# Mutating a minibinder against a pRiA4b ORF-3 family protein

The surface this binder covers is a helical stretch near the target's C-terminus, together with a neighboring loop. The target is a plasmid pRiA4b ORF-3 family protein from an uncultured Sneathiella species, and the binder is a helical protein of 65 residues.

Target sequence: MNRKIKLKIALKDITPVIWRQVIVSHELTLPELHGVLQGAMEWSDCHLHSFLIDGREYHMPDDEEEIGETDSLDERNYTIGDVLNGVSRFSYYYDFGDNWCHEIDVEESYTDLELHMKAPVCVAGERACPPEDCGGVSGYLEYVDAITNPEHPRHDEMMVWSGPYDPSCFSPSQATHMITAIRTIYQIRG

Starting binder: GLEEKLKEIAKNIKDDEQLDETIKEIAKKMEENGKETGLDPEEMKKFTKKLVKILIKLYFEIKSQ

A model of the two together, with the target as the first chain:
Amino acid sequence: MNRKIKLKIALKDITPVIWRQVIVSHELTLPELHGVLQGAMEWSDCHLHSFLIDGREYHMPDDEEEIGETDSLDERNYTIGDVLNGVSRFSYYYDFGDNWCHEIDVEESYTDLELHMKAPVCVAGERACPPEDCGGVSGYLEYVDAITNPEHPRHDEMMVWSGPYDPSCFSPSQATHMITAIRTIYQIRG
Amino acid sequence: GLEEKLKEIAKNIKDDEQLDETIKEIAKKMEENGKETGLDPEEMKKFTKKLVKILIKLYFEIKSQ
Repeated sequence: MNRKIKLKIALKDITPVIWRQVIVSHELTLPELHGVLQGAMEWSDCHLHSFLIDGREYHMPDDEEEIGETDSLDERNYTIGDVLNGVSRFSYYYDFGDNWCHEIDVEESYTDLELHMKAPVCVAGERACPPEDCGGVSGYLEYVDAITNPEHPRHDEMMVWSGPYDPSCFSPSQATHMITAIRTIYQIRG
Repeated sequence: GLEEKLKEIAKNIKDDEQLDETIKEIAKKMEENGKETGLDPEEMKKFTKKLVKILIKLYFEIKSQ
């Protein structure tokens, strides 16, 4: 059964809300979902992450982690289909220093006959995502104040750091290519 | 330097399909360069993701003009 699902991803604690809608395969593994989320947020997967789904935490173990060392589950062993049985909402955490929390709603599911669209794909969203490493929600608010006001004392500094940034700018096509790029990079054998 | 080289690459990409093929070629070259120089493969992947992100942004910026 090759089913697809629509997920709506929203960053917590930012107003106006920054959100994306993606369609992914039910067979996608949790590491692959992590890559989709990174691409949709236009981030480069440089920090740790975890999922909280139906009261259970899933993560990517490091090389030193032993079996049974934590209560967190090895995400490599699960697909979306394995973990979303009856689940309508879960959380994804990225960068435990900046503490980005994503609230993810499971919206619709489709069969291949109902949807001919390639997956994964970003089909909608609003607003530009915070630049990676901007300092979490509070750092982002300071960044936006500086980058959007040419008279701000740190405007030039932020322009050098990030380049131009428009908080209202979003392209589903660009996000989809970010997703595709990350998946391509992870599939290149070393 | 690097951003200007990526901008030239982006200007020569004619459509979205070629963008994806160019990304694949870059990822392969970066993986090969990492092996030749002995760099950590995970650090090479991080750098490659950052480079490709810049390319994609430049491509869409150019197409919107």

The binder's second helix lies along target H177, A181, T184 and I188. Its third helix meets target S173, Q174, H177, M178, I185 and Y186, and reaches the loop from E42 to C46.

Every structure and outcome here is a prediction, with no binding experiment behind it. Each round mutates the best design so far, called the incumbent, and is judged against it.

## Round 1: F60W

Problem: Which direction does binding move with F60W?

Solution: Nowhere much; predicted binding stays about flat. Binder F60, in helix 3, packs against target S173, Q174 and H177. The larger tryptophan finds no stable partner, and the binder adopts a different pose. The contacts do not explain the tie, and the starting design remains the incumbent.

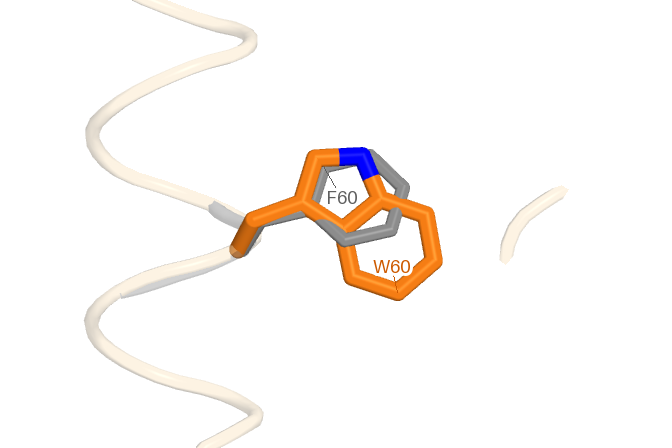
F60W with the old binder laid onto the new pose, old side chain gray and new orange; target residues would be blue, but none is near enough to draw. In every panel, a dashed line is a polar contact in that particular model; only those that persist from model to model count as bonds in the text.

## Round 2: D16N

Problem: Would D16N hurt how this binder sticks to the target?

Solution: Yes, it is predicted to hurt badly. Binder D16, in helix 2, rests against target H177. Asparagine keeps the size but removes the negative charge, and the variant has no reliable pose. The charge may matter beside the histidine, though there are no dependable new contacts to check this against.

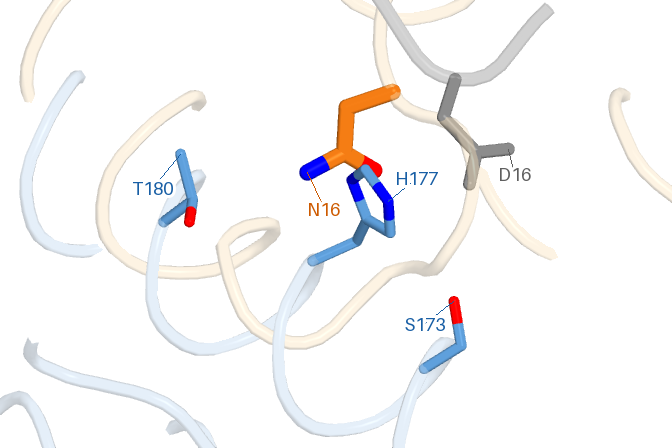
D16N laid onto the earlier design's pose, with target S173, H177 and T180.

## Round 3: D20S

Problem: Does the D20S variant bind more tightly than the incumbent?

Solution: No, it is expected to bind less tightly. Binder D20, one turn along from D16, hydrogen-bonds to target H177. Serine holds no lasting contact and the pose changes, perhaps because the short, neutral side chain cannot replace that bond.

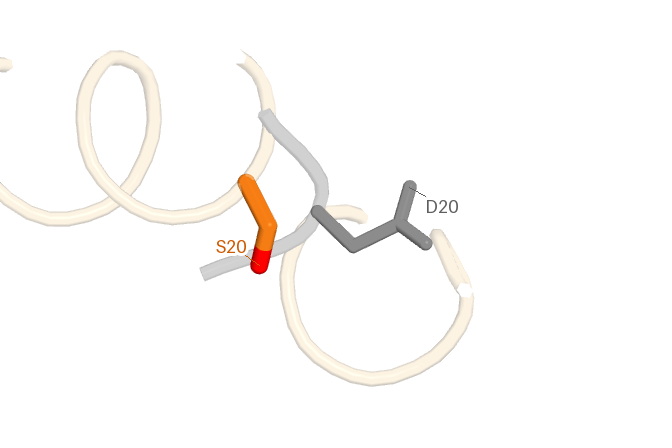
D20S with the old binder laid onto the new pose, and no target residue near enough to draw.

## Round 4: K50R, K53L and F60H

Problem: Is binding enhanced by combining K50R, K53L and F60H in helix 3?

Solution: No, predicted binding is greatly diminished. Binder K50 only grazes target S44 and C46, and arginine loses even that. L53 still packs against target M178 but cannot make the lysine's hydrogen bond to the backbone of target E42. H60 stays against target S173 and Q174 and hydrogen-bonds to H177.

Elsewhere, binder K57 loses its salt bridge to target E42, and binder K28 leaves target I188. A weaker hold on the loop may contribute, but no single mutation can be blamed.

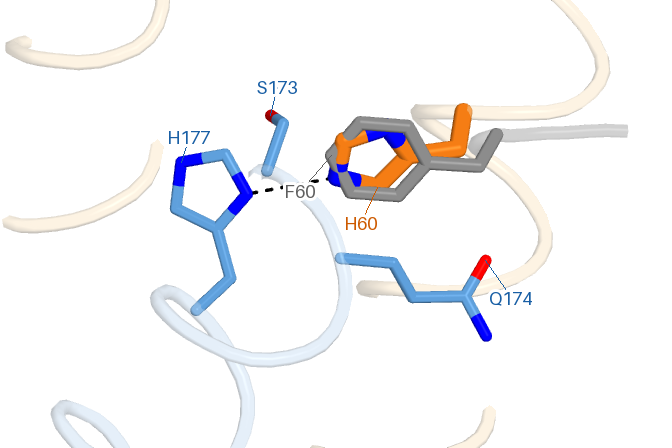
F60H beside target S173, Q174 and H177.

## Round 5: L19F

Problem: What does L19F do to the strength of the complex?

Solution: It weakens it sharply in the prediction. Binder L19, in helix 2, packs against target H177. With phenylalanine there is no trustworthy pose. The rigid ring may be harder to accommodate than leucine, but no contacts are available to confirm it.

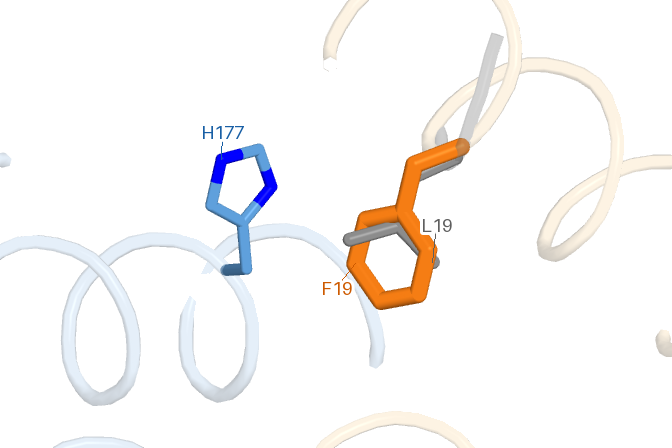
L19F laid onto the earlier design's pose, with target H177.

## Round 6: K53F

Problem: Is there reason to worry about K53F?

Solution: No, it is predicted to enhance binding. Binder K53 hydrogen-bonds to the backbone of target E42 and lies against M178. Phenylalanine gives up the bond but packs against target E42, W43, M178 and I182, bridging loop and helix. This largely hydrophobic patch probably suits a nonpolar ring better than a charged amine.

Binder A27 and K45 pick up target I185 and Y186, respectively, while binder K28 and E31 leave I188 and binder K49 leaves I185. The K53F variant becomes the incumbent.

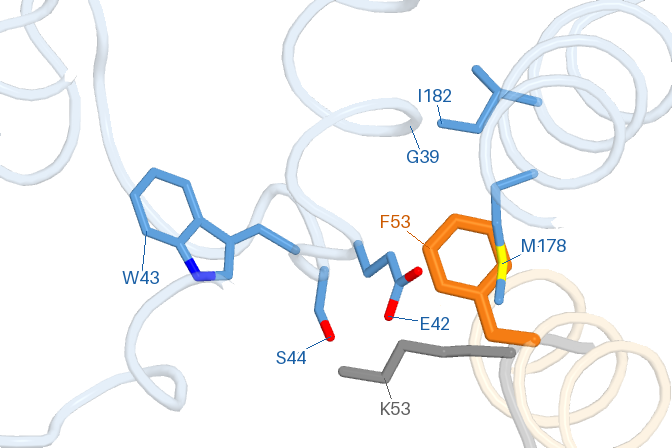
K53F among target G39, E42, W43, S44, M178 and I182.

## Round 7: F53Y

Problem: Which direction does binding move with F53Y?

Solution: Steeply downward, by prediction. Tyrosine keeps the contacts with target E42, W43 and M178 but loses I182, and binder K49 loses its hydrogen bond to the backbone of target S44. The added hydroxyl is plausibly costly to bury and may keep the ring from settling fully. F53 stays.

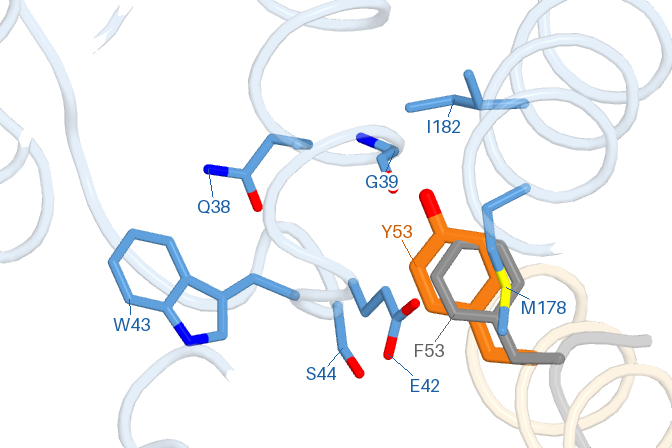
F53Y with nearby target residues, including E42, W43, M178 and I182.

## Round 8: A27P, E42R and K50R

Problem: Would A27P, E42R and K50R together hurt binding?

Solution: Yes, the predicted harm is large. In binder helix 2, P27 keeps alanine's contact with target I185 and adds I188. In helix 3, binder E42 only brushes target Y186, whereas arginine forms a salt bridge with target D63. R50 loses the lysine's contact with target S44.

Binder I23 gains target H177, and binder E31 gains I188 and a backbone hydrogen bond to G190. However, binder K45, V52 and F53 lose target Y186, I185 and I182, respectively. Proline lacks the backbone NH that a helix needs and may distort it, though its effect is not isolated here.

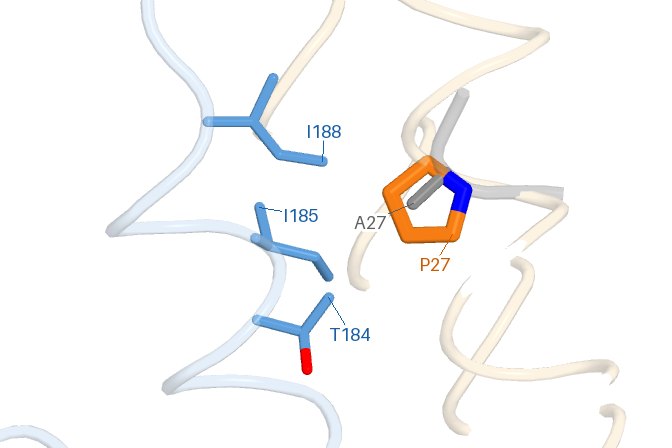
A27P beside target T184, I185 and I188.

## Round 9: I56T

Problem: Does the I56T variant bind more tightly than the incumbent?

Solution: No, far less tightly in the prediction. Binder I56, in helix 3, packs against target H177 and M178. Threonine is also branched but is smaller and polar, and it yields no dependable pose. The site likely favors isoleucine's particular nonpolar shape.

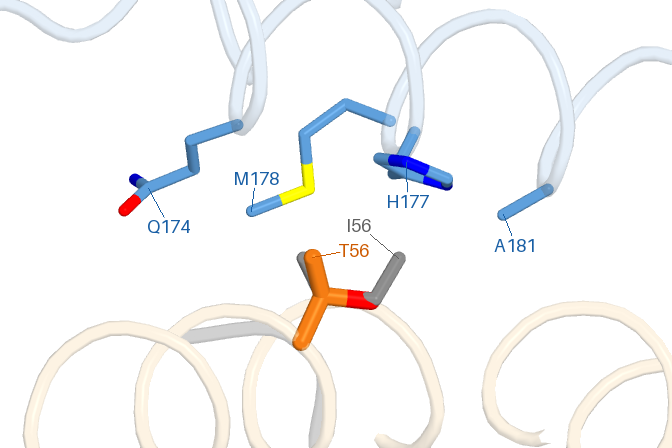
I56T with target Q174, H177, M178 and A181.

## Round 10: A27P, E42S and I56M

Problem: Is binding enhanced by A27P, E42S and I56M together?

Solution: No, computed binding falls a long way. The mutations replace binder A27 against target I185, binder E42 at the fringe of target Y186, and binder I56 against target H177 and M178. No convincing pose emerges. Proline could disturb helix 2, or flexible methionine could fit less snugly than isoleucine, but the causes cannot be separated.

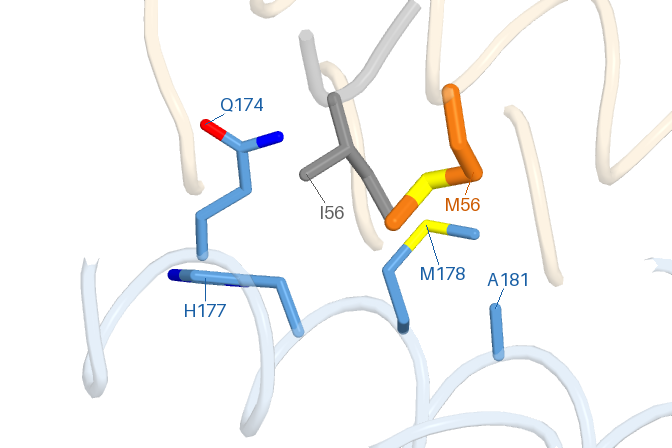
I56M with target Q174, H177, M178 and A181.

## Round 11: F60M

Problem: What does F60M do to the strength of the complex?

Solution: It is predicted to weaken it. Methionine does not maintain the ring's packing against target S173, Q174 and H177, and the pose shifts. Phenylalanine and histidine both hold this spot while tryptophan does not, suggesting that a single flat ring fits it best.

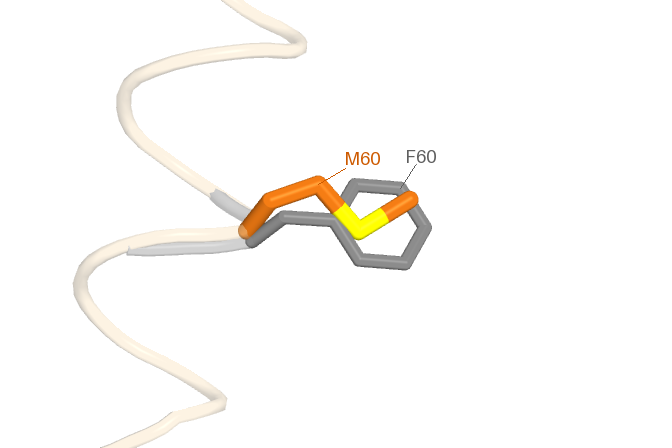
F60M with the old binder laid onto the new pose, and no target residue near enough to draw.

## Round 12: L19F

Problem: Is there reason to worry about L19F, now alongside F53?

Solution: Yes, binding is predicted to worsen. This time F19 packs against target H177, as leucine does. Binder D16 trades packing on H177 for a hydrogen bond, binder I23 gains target T184, and binder E31 bonds to the backbone of target G190. Binder K45 loses target Y186. These exchanges do not clearly explain the decline, but leucine is favored in both backgrounds.

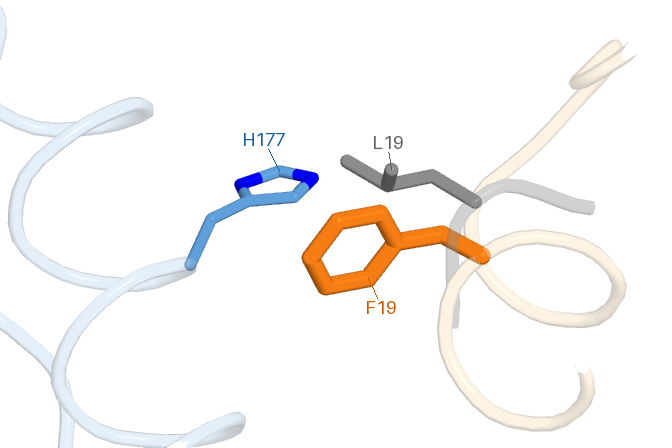
L19F beside target H177.

## Round 13: K49I

Problem: Which direction does binding move with K49I?

Solution: Strongly upward, by prediction. In the incumbent, binder K49 in helix 3 packs against target S44 and I182 and hydrogen-bonds to the S44 backbone. Isoleucine gives up the bond, keeps the packing and adds target I185. A compact nonpolar side chain probably suits these target isoleucines better than a charged one.

Binder K28 and E31 return to target I188 and binder K46 meets target C46, while binder A27 and V52 leave I185. The new incumbent carries K49I and K53F.

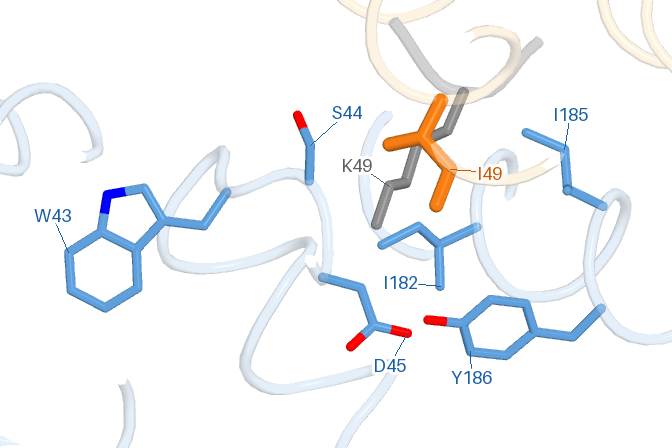
K49I with nearby target residues, including S44, I182, I185 and Y186.

## Round 14: I49W

Problem: Would I49W hurt how this binder sticks to the target?

Solution: Yes, it is expected to hurt. Tryptophan keeps target S44, I182 and I185, adds M178 and A181, and hydrogen-bonds to the W43 backbone. Binder A27 and V52 also regain target I185. Yet binder K24 loses target T184, and binder K28 and E31 lose I188. The bulky ring may buy local contacts by displacing helix 2, so I49 stays.

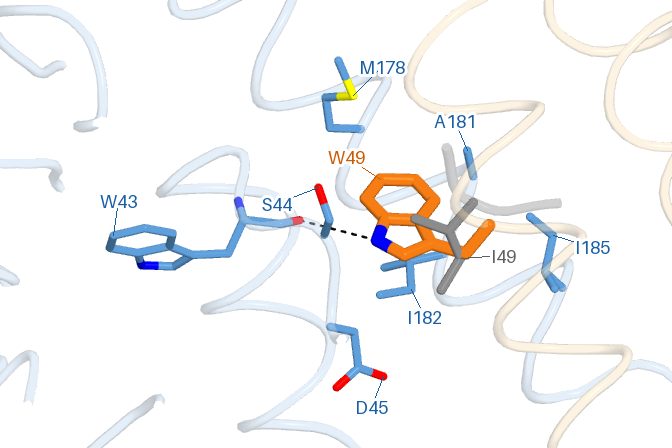
I49W with nearby target residues, including W43, S44, M178, I182 and I185.

## Round 15: E31K, E42D and K45A

Problem: Does the variant with E31K, E42D and K45A bind more tightly than the incumbent?

Solution: Yes, more tightly in the prediction. In helix 2, binder E31 lies against target I188 and R189; lysine keeps the I188 packing and hydrogen-bonds to that residue's backbone. In helix 3, binder E42 has no stable partner, whereas D42 forms a salt bridge with target R189. A45 packs against target Y186, as the lysine does.

Binder A27 regains target I185, binder K46 gains target D45, and binder I49 gains target Y186. Better charge pairing and closer packing may both help, but the credit belongs to the set. All three mutations are kept.

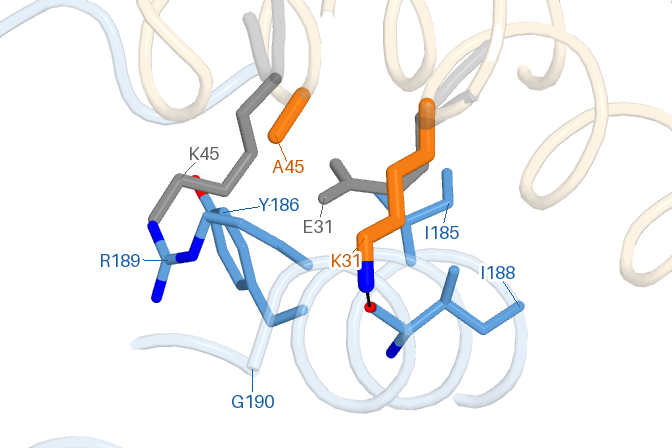
K45A and E31K with target I185, Y186, I188, R189 and G190.

## What this target wants from a binder

The best design carries E31K, E42D, K45A, K49I and K53F. It has a confidently modelled interface and is predicted to bind far better than the start.

Final binder: GLEEKLKEIAKNIKDDEQLDETIKEIAKKMKENGKETGLDPDEMAKFTIKLVFILIKLYFEIKSQ

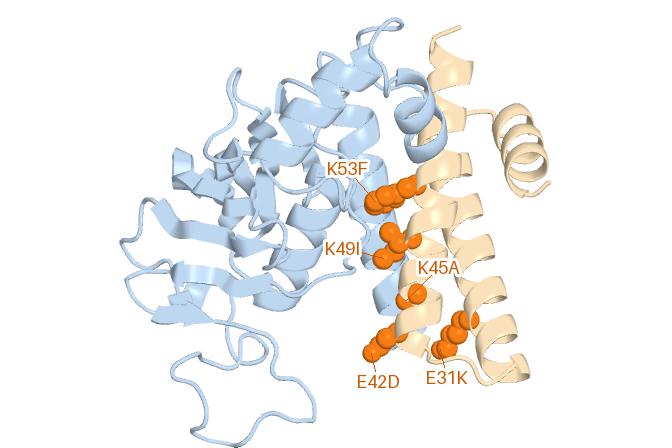
The whole final complex, with the target pale blue, the binder pale orange and side chains that differ from the start as orange spheres.

The predictions favor a nonpolar core on binder helix 3. Phenylalanine suits position 53, against target W43, M178 and I182. Isoleucine suits position 49, against target I182 and I185, and position 56, against target H177 and M178. Around target H177, they also favor keeping binder D16, L19 and F60, although tryptophan at 60 ties in a different pose. Binder D20 is preferred to serine, even though its hydrogen bond does not appear in the final model.

At the rim, the predictions favor binder K31, D42 and A45 as a group, facing target I188, R189 and Y186, with binder K57 still paired to target E42.

They disfavor a hydroxyl at binder position 53 or 56, lysine or tryptophan at 49, phenylalanine at 19, asparagine at 16 and methionine at 60. A27P and K50R appear only in losing combinations, so the case against them is less certain. On this surface, well-fitted nonpolar packing appears to be worth a lost hydrogen bond, while extra bulk can add contacts and still lower predicted binding.